# Recognizing a mixed surface on an FCP1 homology domain

A surface that sets charged groups beside hydrocarbon poses a chemical problem. Covering the nonpolar parts releases water, but any polar group buried along the way needs a new partner. The site here, on an FCP1 homology domain-containing protein from the grass subfamily Panicoideae, is such a mixture and consists largely of loops. The binder is a 74-residue miniprotein that meets it mainly with a four-stranded sheet.

Target sequence: MAANSPFDCVLLDLDDTLYPGNTGIGPALKRNIDEFLQSIPQRKVLFTNSDRAHMKRALERLGVDEAVFDAVVCFETMNPHLFGGEAREERVDGGDHPVVVLKPAVDAIVAGLRAAGSNPRRTLFLDDSERNITAGKALGLRTALVGKRVRSKDADYALENIGALRRVIPEIWGVVAGGESERSDHSIDKMPMRSDLDSIIQPTSIQA

Starting binder sequence: MLEEEIEKIIEELVKSVGDDEQVEVAVKMIDEETGERLKVFIYLEKDDRKAYVFVRIKNKKGKKSYKFFQYYLE

The predicted pose of the binder on its target:
Amino acid sequence: MAANSPFDCVLLDLDDTLYPGNTGIGPALKRNIDEFLQSIPQRKVLFTNSDRAHMKRALERLGVDEAVFDAVVCFETMNPHLFGGEAREERVDGGDHPVVVLKPAVDAIVAGLRAAGSNPRRTLFLDDSERNITAGKALGLRTALVGKRVRSKDADYALENIGALRRVIPEIWGVVAGGESERSDHSIDKMPMRSDLDSIIQPTSIQA
Amino acid sequence: MLEEEIEKIIEELVKSVGDDEQVEVAVKMIDEETGERLKVFIYLEKDDRKAYVFVRIKNKKGKKSYKFFQYYLE
């Protein structure tokens, strides 16, 4: 007998979550990522600060069909006021720049919640940023911090990389931890596991 | 090039911002090649090693367009 999943929706960050941002995407990992995402039974929402063009390039390099996601929240969807008449671009608070909505701002998390369309307590938010995780928890999301071995009060789960998801959060697939014979020790099983995902993308980046 | 100028601004911001800090900056610029007016918004989060840049471009006729850049910091 399989237990029902506690989740109805998964909100997925893109950069540093579906792939490590400081590495390139190899061909073998491209096939693994697309099949892995398709294996997740819930509604999937891509929730990125990136614009649509970057998102499309990243998904293409990952070998992921955008149709795997039931909805996309990106820079344009969070900032419709920046596109169109210039009268709406003026700051409301008297600041010297346009109002730009990005995670972890409340309005960005709200956009993610609207796209998820389900109870926040049954929506799992995966992101590599501790600030984003804290913002998501504050608005009632279940949270998984990806790519860092950092203890966080606001992360319900921690994963070294997305490849560990099935092991750390098997209930996404309706599997109780350990079944009858084994209980997942999530505090110990949150130890990073190396995976081919660590070699996915070689970014063209500036040196700091 | 616009990208090169933005990269220089980001490099300077990285030098001036603490490791656990974030910064939002708005800069007005003129593209020296086209004469177009630019408003550049930069969000930089150093411990996340990413910067997001939104550029609004207003040409001489007042028509607006935009560009978006994302940078990985090392």
């Amino acid at each position: 007998m399989a237990a029902n999943s506690p989740f109805d929706c998964v909100l997925l960050d893109l950069d540093d979550t579906l792939y490590p941002g400081n590495t390139g995407i190899g061909p073998a990992l491209k096939r693994n990522i697309d099949e892995f995402l398709q294996s997740i039974p819930q509604r999937k929402v891509l929730f990125t600060n990136s614009d649509r063009a970057h998102m499309k390039r990243a998904l293409e390099r990952l070998g992921v069909d955008e149709a795997v996601f039931d909805a996309v929240v990106c820079f344009e969807t969070m900032n419709p006021h920046l596109f169109g008449g210039e009268a709406r671009e003026e700051r409301v608070d008297g600041g010297d720049h346009p109002v730009v909505v990005l995670k972890p701002a409340v309005d960005a998390i709200v956009a993610g919640l609207r796209a998820a369309g389900s109870n926040p307590r049954r929506t799992l938010f995966l992101d590599d940023s501790e600030r984003n995780i804290t913002a998501g928890k504050a608005l009632g999301l279940r949270t998984a911090l990806v790519g860092k071995r950092v203890r966080s009060k606001d992360a319900d789960y921690a994963l070294e990389n997305i490849g560990a998801l099935r092991r750390v959060i098997p209930e996404i697939w309706g599997v109780v931890a350990g079944g009858e014979s084994e209980r997942s020790d999530h505090s110990i099983d949150k130890m990073p596991m190396r995976s081919d995902l660590d070699s996915i993308i070689q970014p063209t980046s500036i040196q700091a | 090039m616009l990208e090169e100028e933005i990269e220089k601004i980001i490099e300077e911001l990285v030098k001036s911002v603490g490791d656990d800090e974030q910064v939002e900056v708005a800069v007005k610029m003129i593209d020296e090649e086209t004469g177009e007016r630019l408003k550049v918004f930069i969000y930089l989060e150093k411990d996340d090693r990413k910067a997001y840049v939104f550029v609004r471009i207003k040409n001489k006729k007042g028509k607006k367009s935009y560009k978006f850049f994302q940078y990985y910091l090392e």

All structures and outcomes described here are computed, not measured. Every substitution is made in the binder and judged against the working design, the best one so far, which changes only when a new design surpasses it.

## 1. F68Y

F68, on the binder's fourth strand, rests against target S50, D51 and F75. The complex bearing F68Y is predicted to be far looser than the starting one. No reliable binding pose emerges, so the new contacts are unknown. Tyrosine adds only a hydroxyl, which may lack room or a hydrogen-bonding partner here.

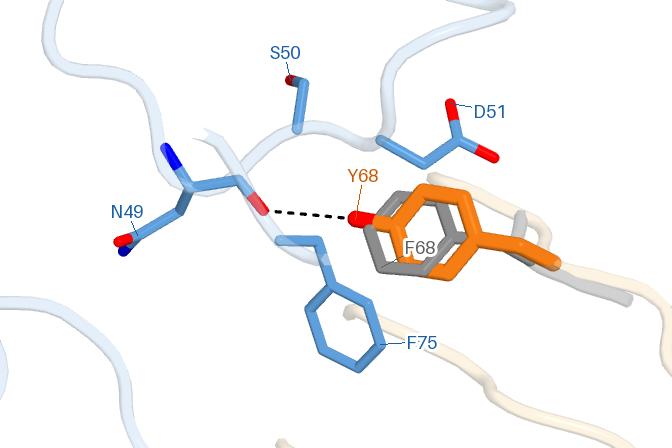
F68Y near target N49, S50, D51 and F75, with the old side chain gray, the new one orange and target residues blue. In every panel, a dashed line is a polar contact in that particular model; the text counts only contacts that most of the models share.

## 2. E24D

E24, on the first strand, has no consistent contact with the target. The predicted effect of E24D on binding is strongly unfavorable, and again the binder finds no dependable pose. Aspartate holds the same charge closer to the backbone, but the contacts do not explain so large a loss.

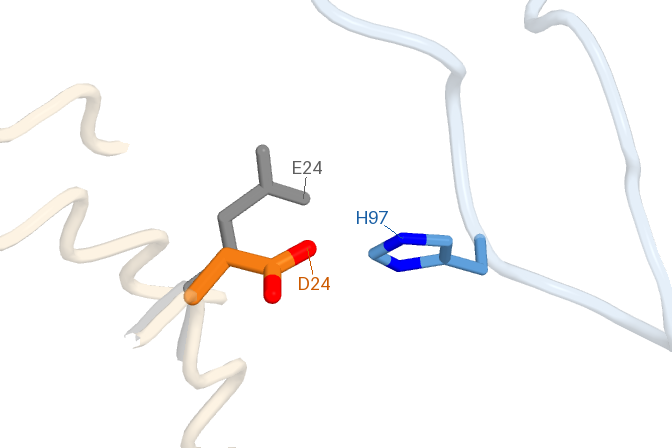
E24D with target H97.

## 3. E74N

E74, the binder's last residue, lies against target Q207. With E74N, predicted binding is essentially unchanged. The asparagine makes no lasting contact and the pose shifts: binder Y72 meets target D16, while binder K64 loses its salt bridge to target E89. The terminal contact appears dispensable, and the starting design stays.

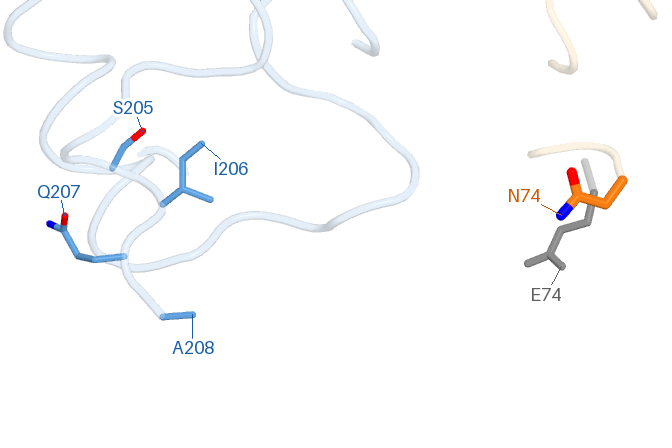
E74N beside target S205, I206, Q207 and A208.

## 4. Y43N and K64I

Y43, on the second strand, touches target L102; K64, on the fourth, forms salt bridges with target E86 and E89. The complex bearing both substitutions is likely tighter, and this becomes the working design.

N43 still touches L102, and I64 lies against E86 without the ion pairing. Binder Y66 gains a hydrogen bond to the backbone of target G84. Binder D48 trades an unfavorable approach to target D128 for a hydrogen bond to S129, although binder E45 loses its salt bridge to target R131. Better polar pairing elsewhere may explain the gain, but neither substitution can be credited alone.

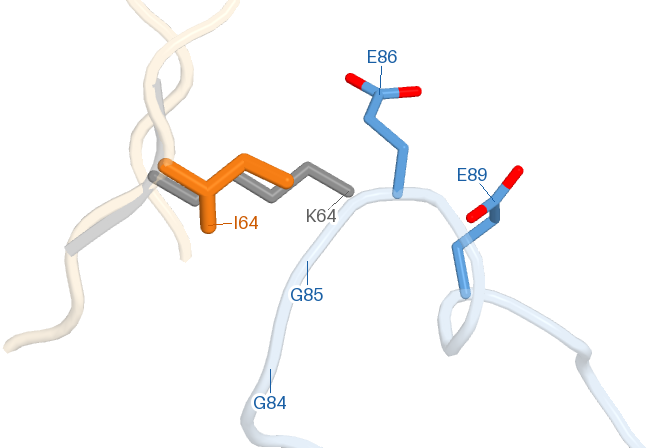
K64I beside target G84, G85, E86 and E89.

## 5. A26V and F54I

A26, on the first strand, touches target H97, and F54, on the third, nestles against target F75, L82 and F83. Together, A26V and F54I have an unfavorable predicted effect, so neither is kept. In a shifted pose, V26 loses H97, and I54 reaches target F75 and V100 but leaves L82 and F83. Binder Y66 also loses its hydrogen bond. A branched side chain may cover this patch less well than a ring, though A26V could share the blame.

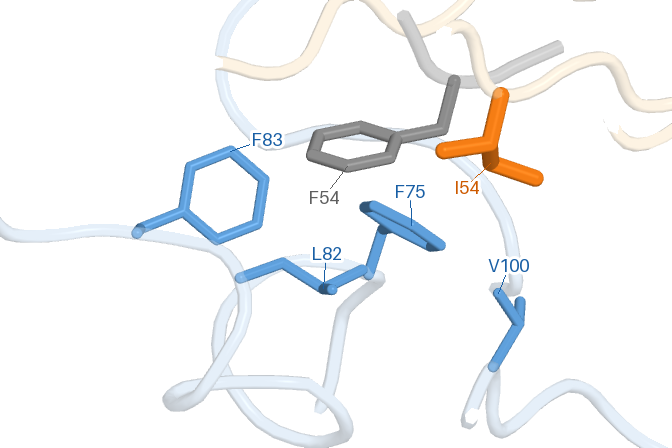
F54I among target F75, L82, F83 and V100.

## 6. K50R

K50, on the third strand, pairs with target D16 and D128. For K50R, computed binding is about level with the working design, which retains lysine. Arginine preserves the salt bridges and adds packing against D16, suggesting that positive charge matters more here than the shape of the group carrying it.

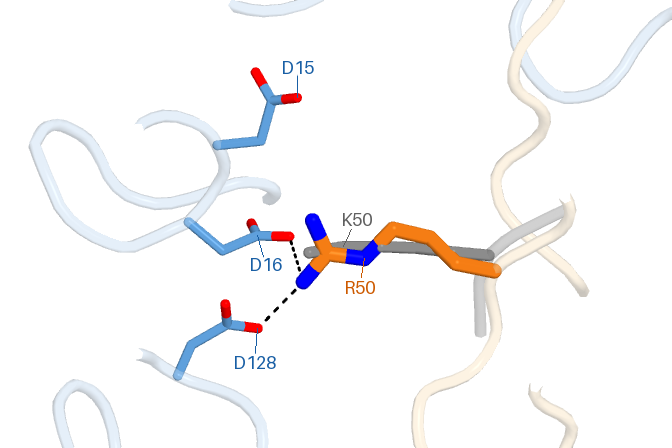
K50R facing target D15, D16 and D128.

## 7. K39L and Y66M

K39, on the second strand, has no regular target partner. Y66, on the fourth, lies against target F83 and hydrogen-bonds to the G84 backbone. With K39L and Y66M, the complex is likely looser, and the pair is dropped. L39 reaches target P98. M66 keeps F83 but lacks the hydrogen bond, and binder F54 loses touch with F83. Poorer packing around F83 may be responsible, but the substitutions' effects cannot be separated.

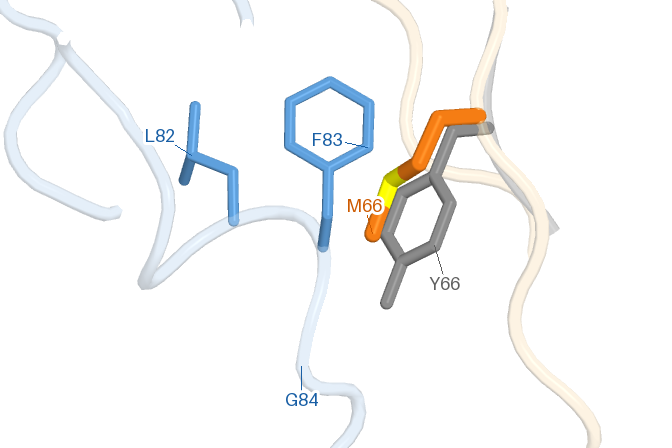
Y66M beside target L82, F83 and G84.

## 8. R56K

R56, on the third strand, leans on target E89. The predicted effect of R56K is negligible, and arginine stays. Lysine keeps the contact and forms a salt bridge with E89. Such a pair may gain little if water already solvates both charges well.

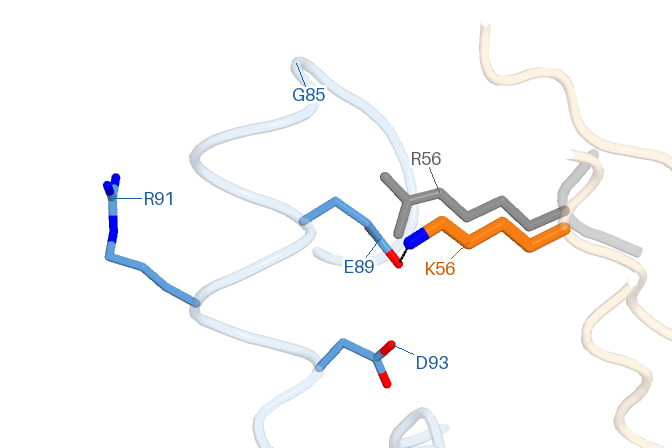
R56K near target G85, E89, R91 and D93.

## 9. I64Q and Q70R

On the fourth strand, I64 touches target E86, and Q70 hydrogen-bonds to target D15 and S50. With I64Q and Q70R, predicted binding weakens, and the working design stands. Q64 has no persistent contact. R70 forms a salt bridge with D15, a hydrogen bond to target H54 and a backbone hydrogen bond with target T204, but gives up S50. The new bonds apparently do not offset what is lost at one or both positions.

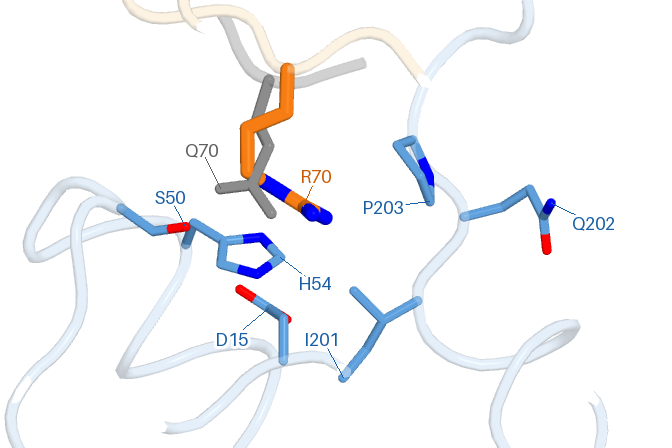
Q70R with target D15, S50, H54, I201, Q202 and P203.

## 10. Y66K

This design alters only Y66, the partner of target F83 and the G84 backbone. The complex bearing Y66K is likely no tighter or looser, so tyrosine remains. Lysine still lies against F83 and replaces the hydrogen bond with a salt bridge to target E89. Elsewhere, binder K39 reaches target D93, and binder E45 takes over from D47 in pairing with target R131. The G84 bond thus seems replaceable when other polar contacts compensate.

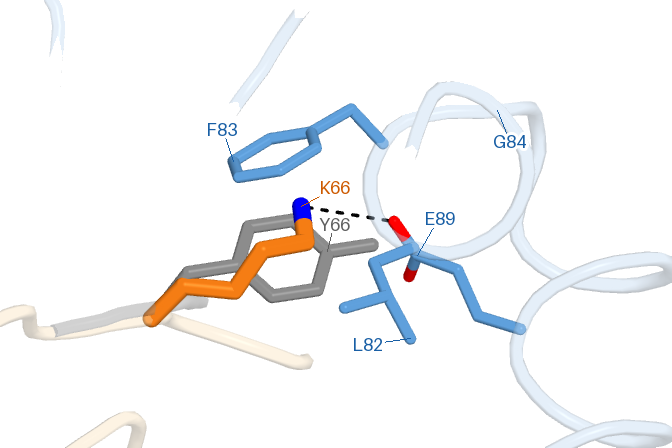
Y66K near target L82, F83, G84 and E89.

## 11. D20N and E45Q

D20, on the first strand, makes a backbone hydrogen bond to target R131. E45, on the second, only grazes target N49, K103 and P104. The predicted effect of D20N with E45Q is favorable, and both enter the working design.

The pose shifts. N20 packs against R131 and hydrogen-bonds to it, while Q45 bonds to the backbone of target V100 and touches L102. Binder F41 gains target P98 and binder N43 moves from L102 to V100, though binder D47 and D48 lose their bonds to target R131 and S129. Amides can donate hydrogen bonds and cost less to desolvate than carboxylates, which may favor this fit; their separate contributions are unknown.

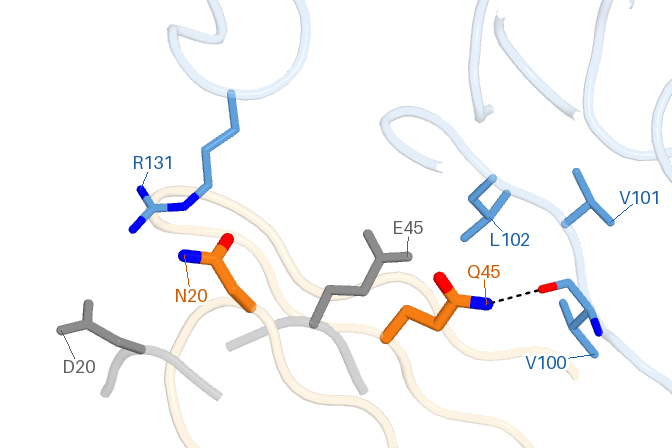
E45Q and D20N with target V100, V101, L102 and R131, the old binder laid onto the new pose.

## 12. R56Y and Q70V

R56 now forms a salt bridge with target E89, while Q70 bonds to target D15 and S50 and touches H54. With R56Y and Q70V, binding is predicted to weaken, and both are set aside. The pose moves: Y56 lies on target L82 and P98, and V70 keeps only H54. Valine cannot supply glutamine's hydrogen bonds, and arginine also lost the one to S50. That bond may matter, though neither replacement was tested alone.

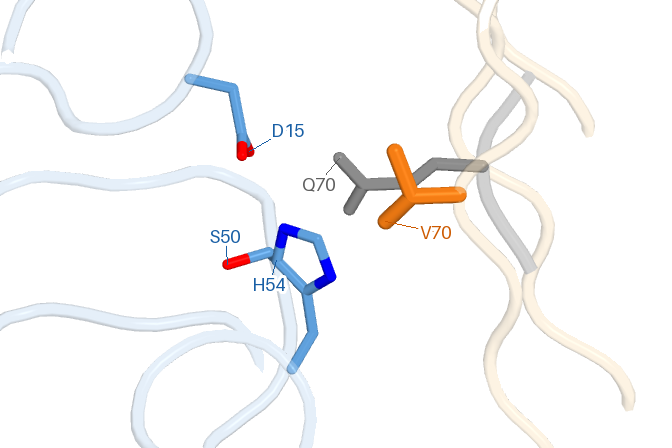
Q70V beside target D15, S50 and H54.

## 13. Y52R and F54M

On the third strand, Y52 contacts target N49 and L102, and F54 contacts target F75, L82 and F83. The complex bearing Y52R and F54M is likely much looser, and neither is retained. In the altered pose, R52 pairs with target D128 in place of the tyrosine's packing. M54, like isoleucine before it, touches F75 and V100 but misses L82 and F83. Removing neighboring rings plausibly costs more than an ion pair returns.

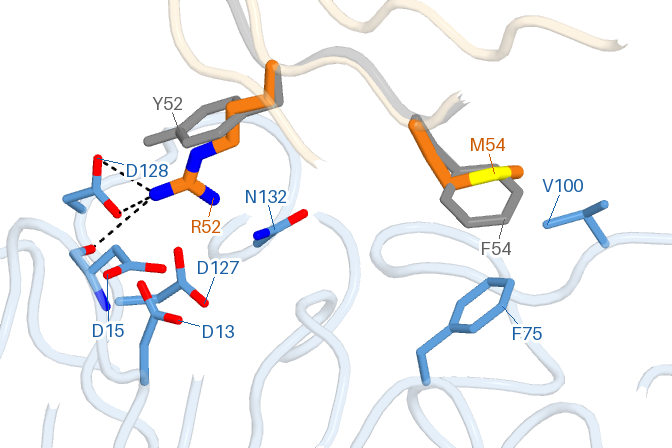
Y52R and F54M with target D13, D15, F75, V100, D127, D128 and N132, the old binder laid onto the new pose.

## 14. R49K and F69P

R49, in a binder loop, brushes target D16, N22 and D128; F69, on the fourth strand, has no stable target contact. The computed effect of R49K with F69P is strongly unfavorable, so the working design holds. K49 pairs with D128, and P69 makes no steady contact. The pose shifts, with binder K50 losing target D128 and binder F68 losing target S50. Proline lacks a backbone NH and may distort the strand carrying F68 and Q70, although its effect is not isolated.

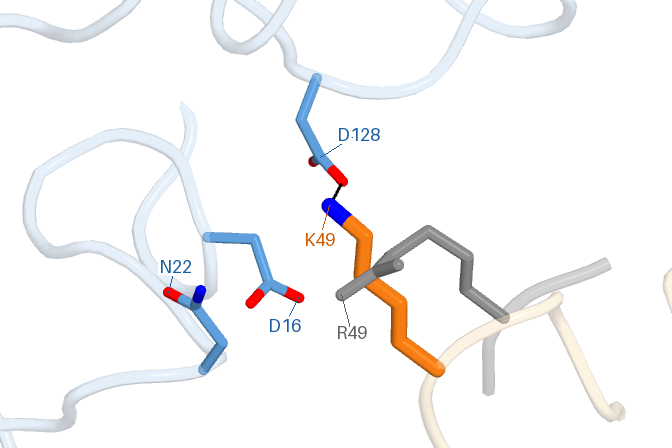
R49K near target D16, N22 and D128.

## 15. R49H and K58L

R49 again starts in glancing contact with target D16, N22 and D128, while K58, on the third strand, has no fixed partner. With R49H and K58L, predicted binding is weaker, and neither carries forward. H49 only skims D128, and L58 touches target A87. As the pose changes, binder D19 and D48 pair with target R131, but the hydrogen bonds from binder N20 to R131 and Q45 to target V100 disappear. That exchange may be the cost, whichever substitution causes it.

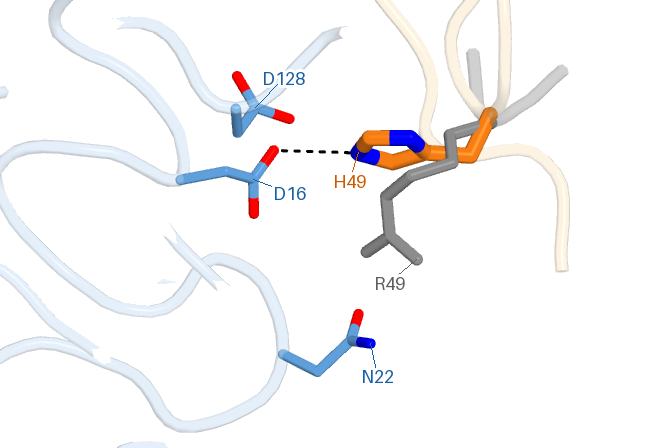
R49H near target D16, N22 and D128.

## 16. E24N

In the working design, E24 now touches target H97 and hydrogen-bonds to it. The complex bearing E24N is likely tighter, and the substitution is kept. N24 retains the packing without the hydrogen bond, and a shift in pose lets binder R49 form a salt bridge with target D128. Similarly sized aspartate fared very badly, albeit in the starting design, so removing the charge seems a better explanation than shortening the side chain.

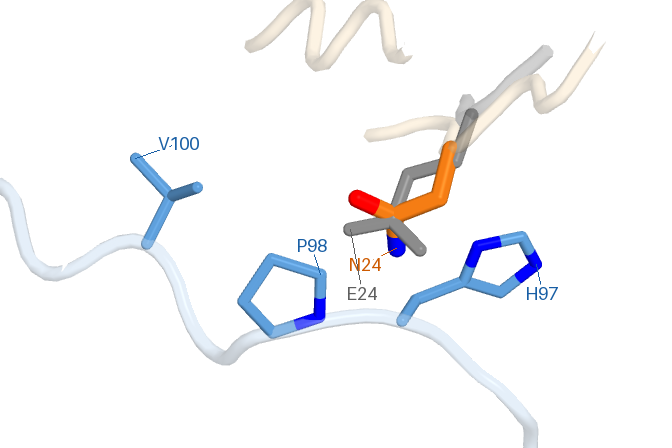
E24N beside target H97, P98 and V100.

## What this target wants from a binder

The best design is design 16, which combines D20N, E24N, Y43N, E45Q and K64I. It is predicted to bind far better than the starting binder, with a confidently modelled interface.

Final binder sequence: MLEEEIEKIIEELVKSVGDNEQVNVAVKMIDEETGERLKVFINLQKDDRKAYVFVRIKNKKGKISYKFFQYYLE

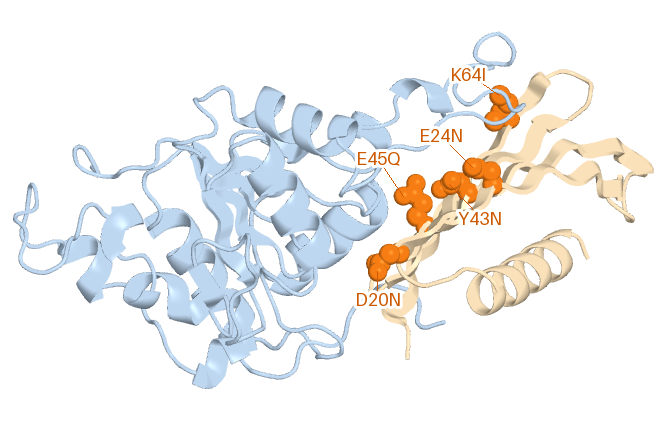
The whole final complex, with the target pale blue, the binder pale orange and side chains that differ from the start as orange spheres.

The predictions favor an aromatic center on the binder's sheet: F54 against target F75, L82 and F83, F68 against target S50, D51 and F75, and Y52 against target N49 and L102. The evidence is most direct for F68, since the others changed only in pairs. Binder F41, Y71 and Y72 add packing but were never varied.

Around this center, the predictions favor positive charge facing target D16 and D128, supplied by binder R49 and either lysine or arginine at 50. Glutamine suits binder position 70, bonding to target D15 and S50. Neutral amides at binder 20, 24, 43 and 45 suit the surface formed by target R131, H97, V100 and L102. Isoleucine at 64 accompanies a gain, while 56 and 66 tolerate lysine and 74 tolerates asparagine.

The models argue against a hydroxyl on F68 and aspartate at 24 and, less directly, against proline in the fourth strand or removing the rings at 52 and 54. An added salt bridge is no guarantee of better predicted binding, especially when it displaces existing packing or hydrogen bonds.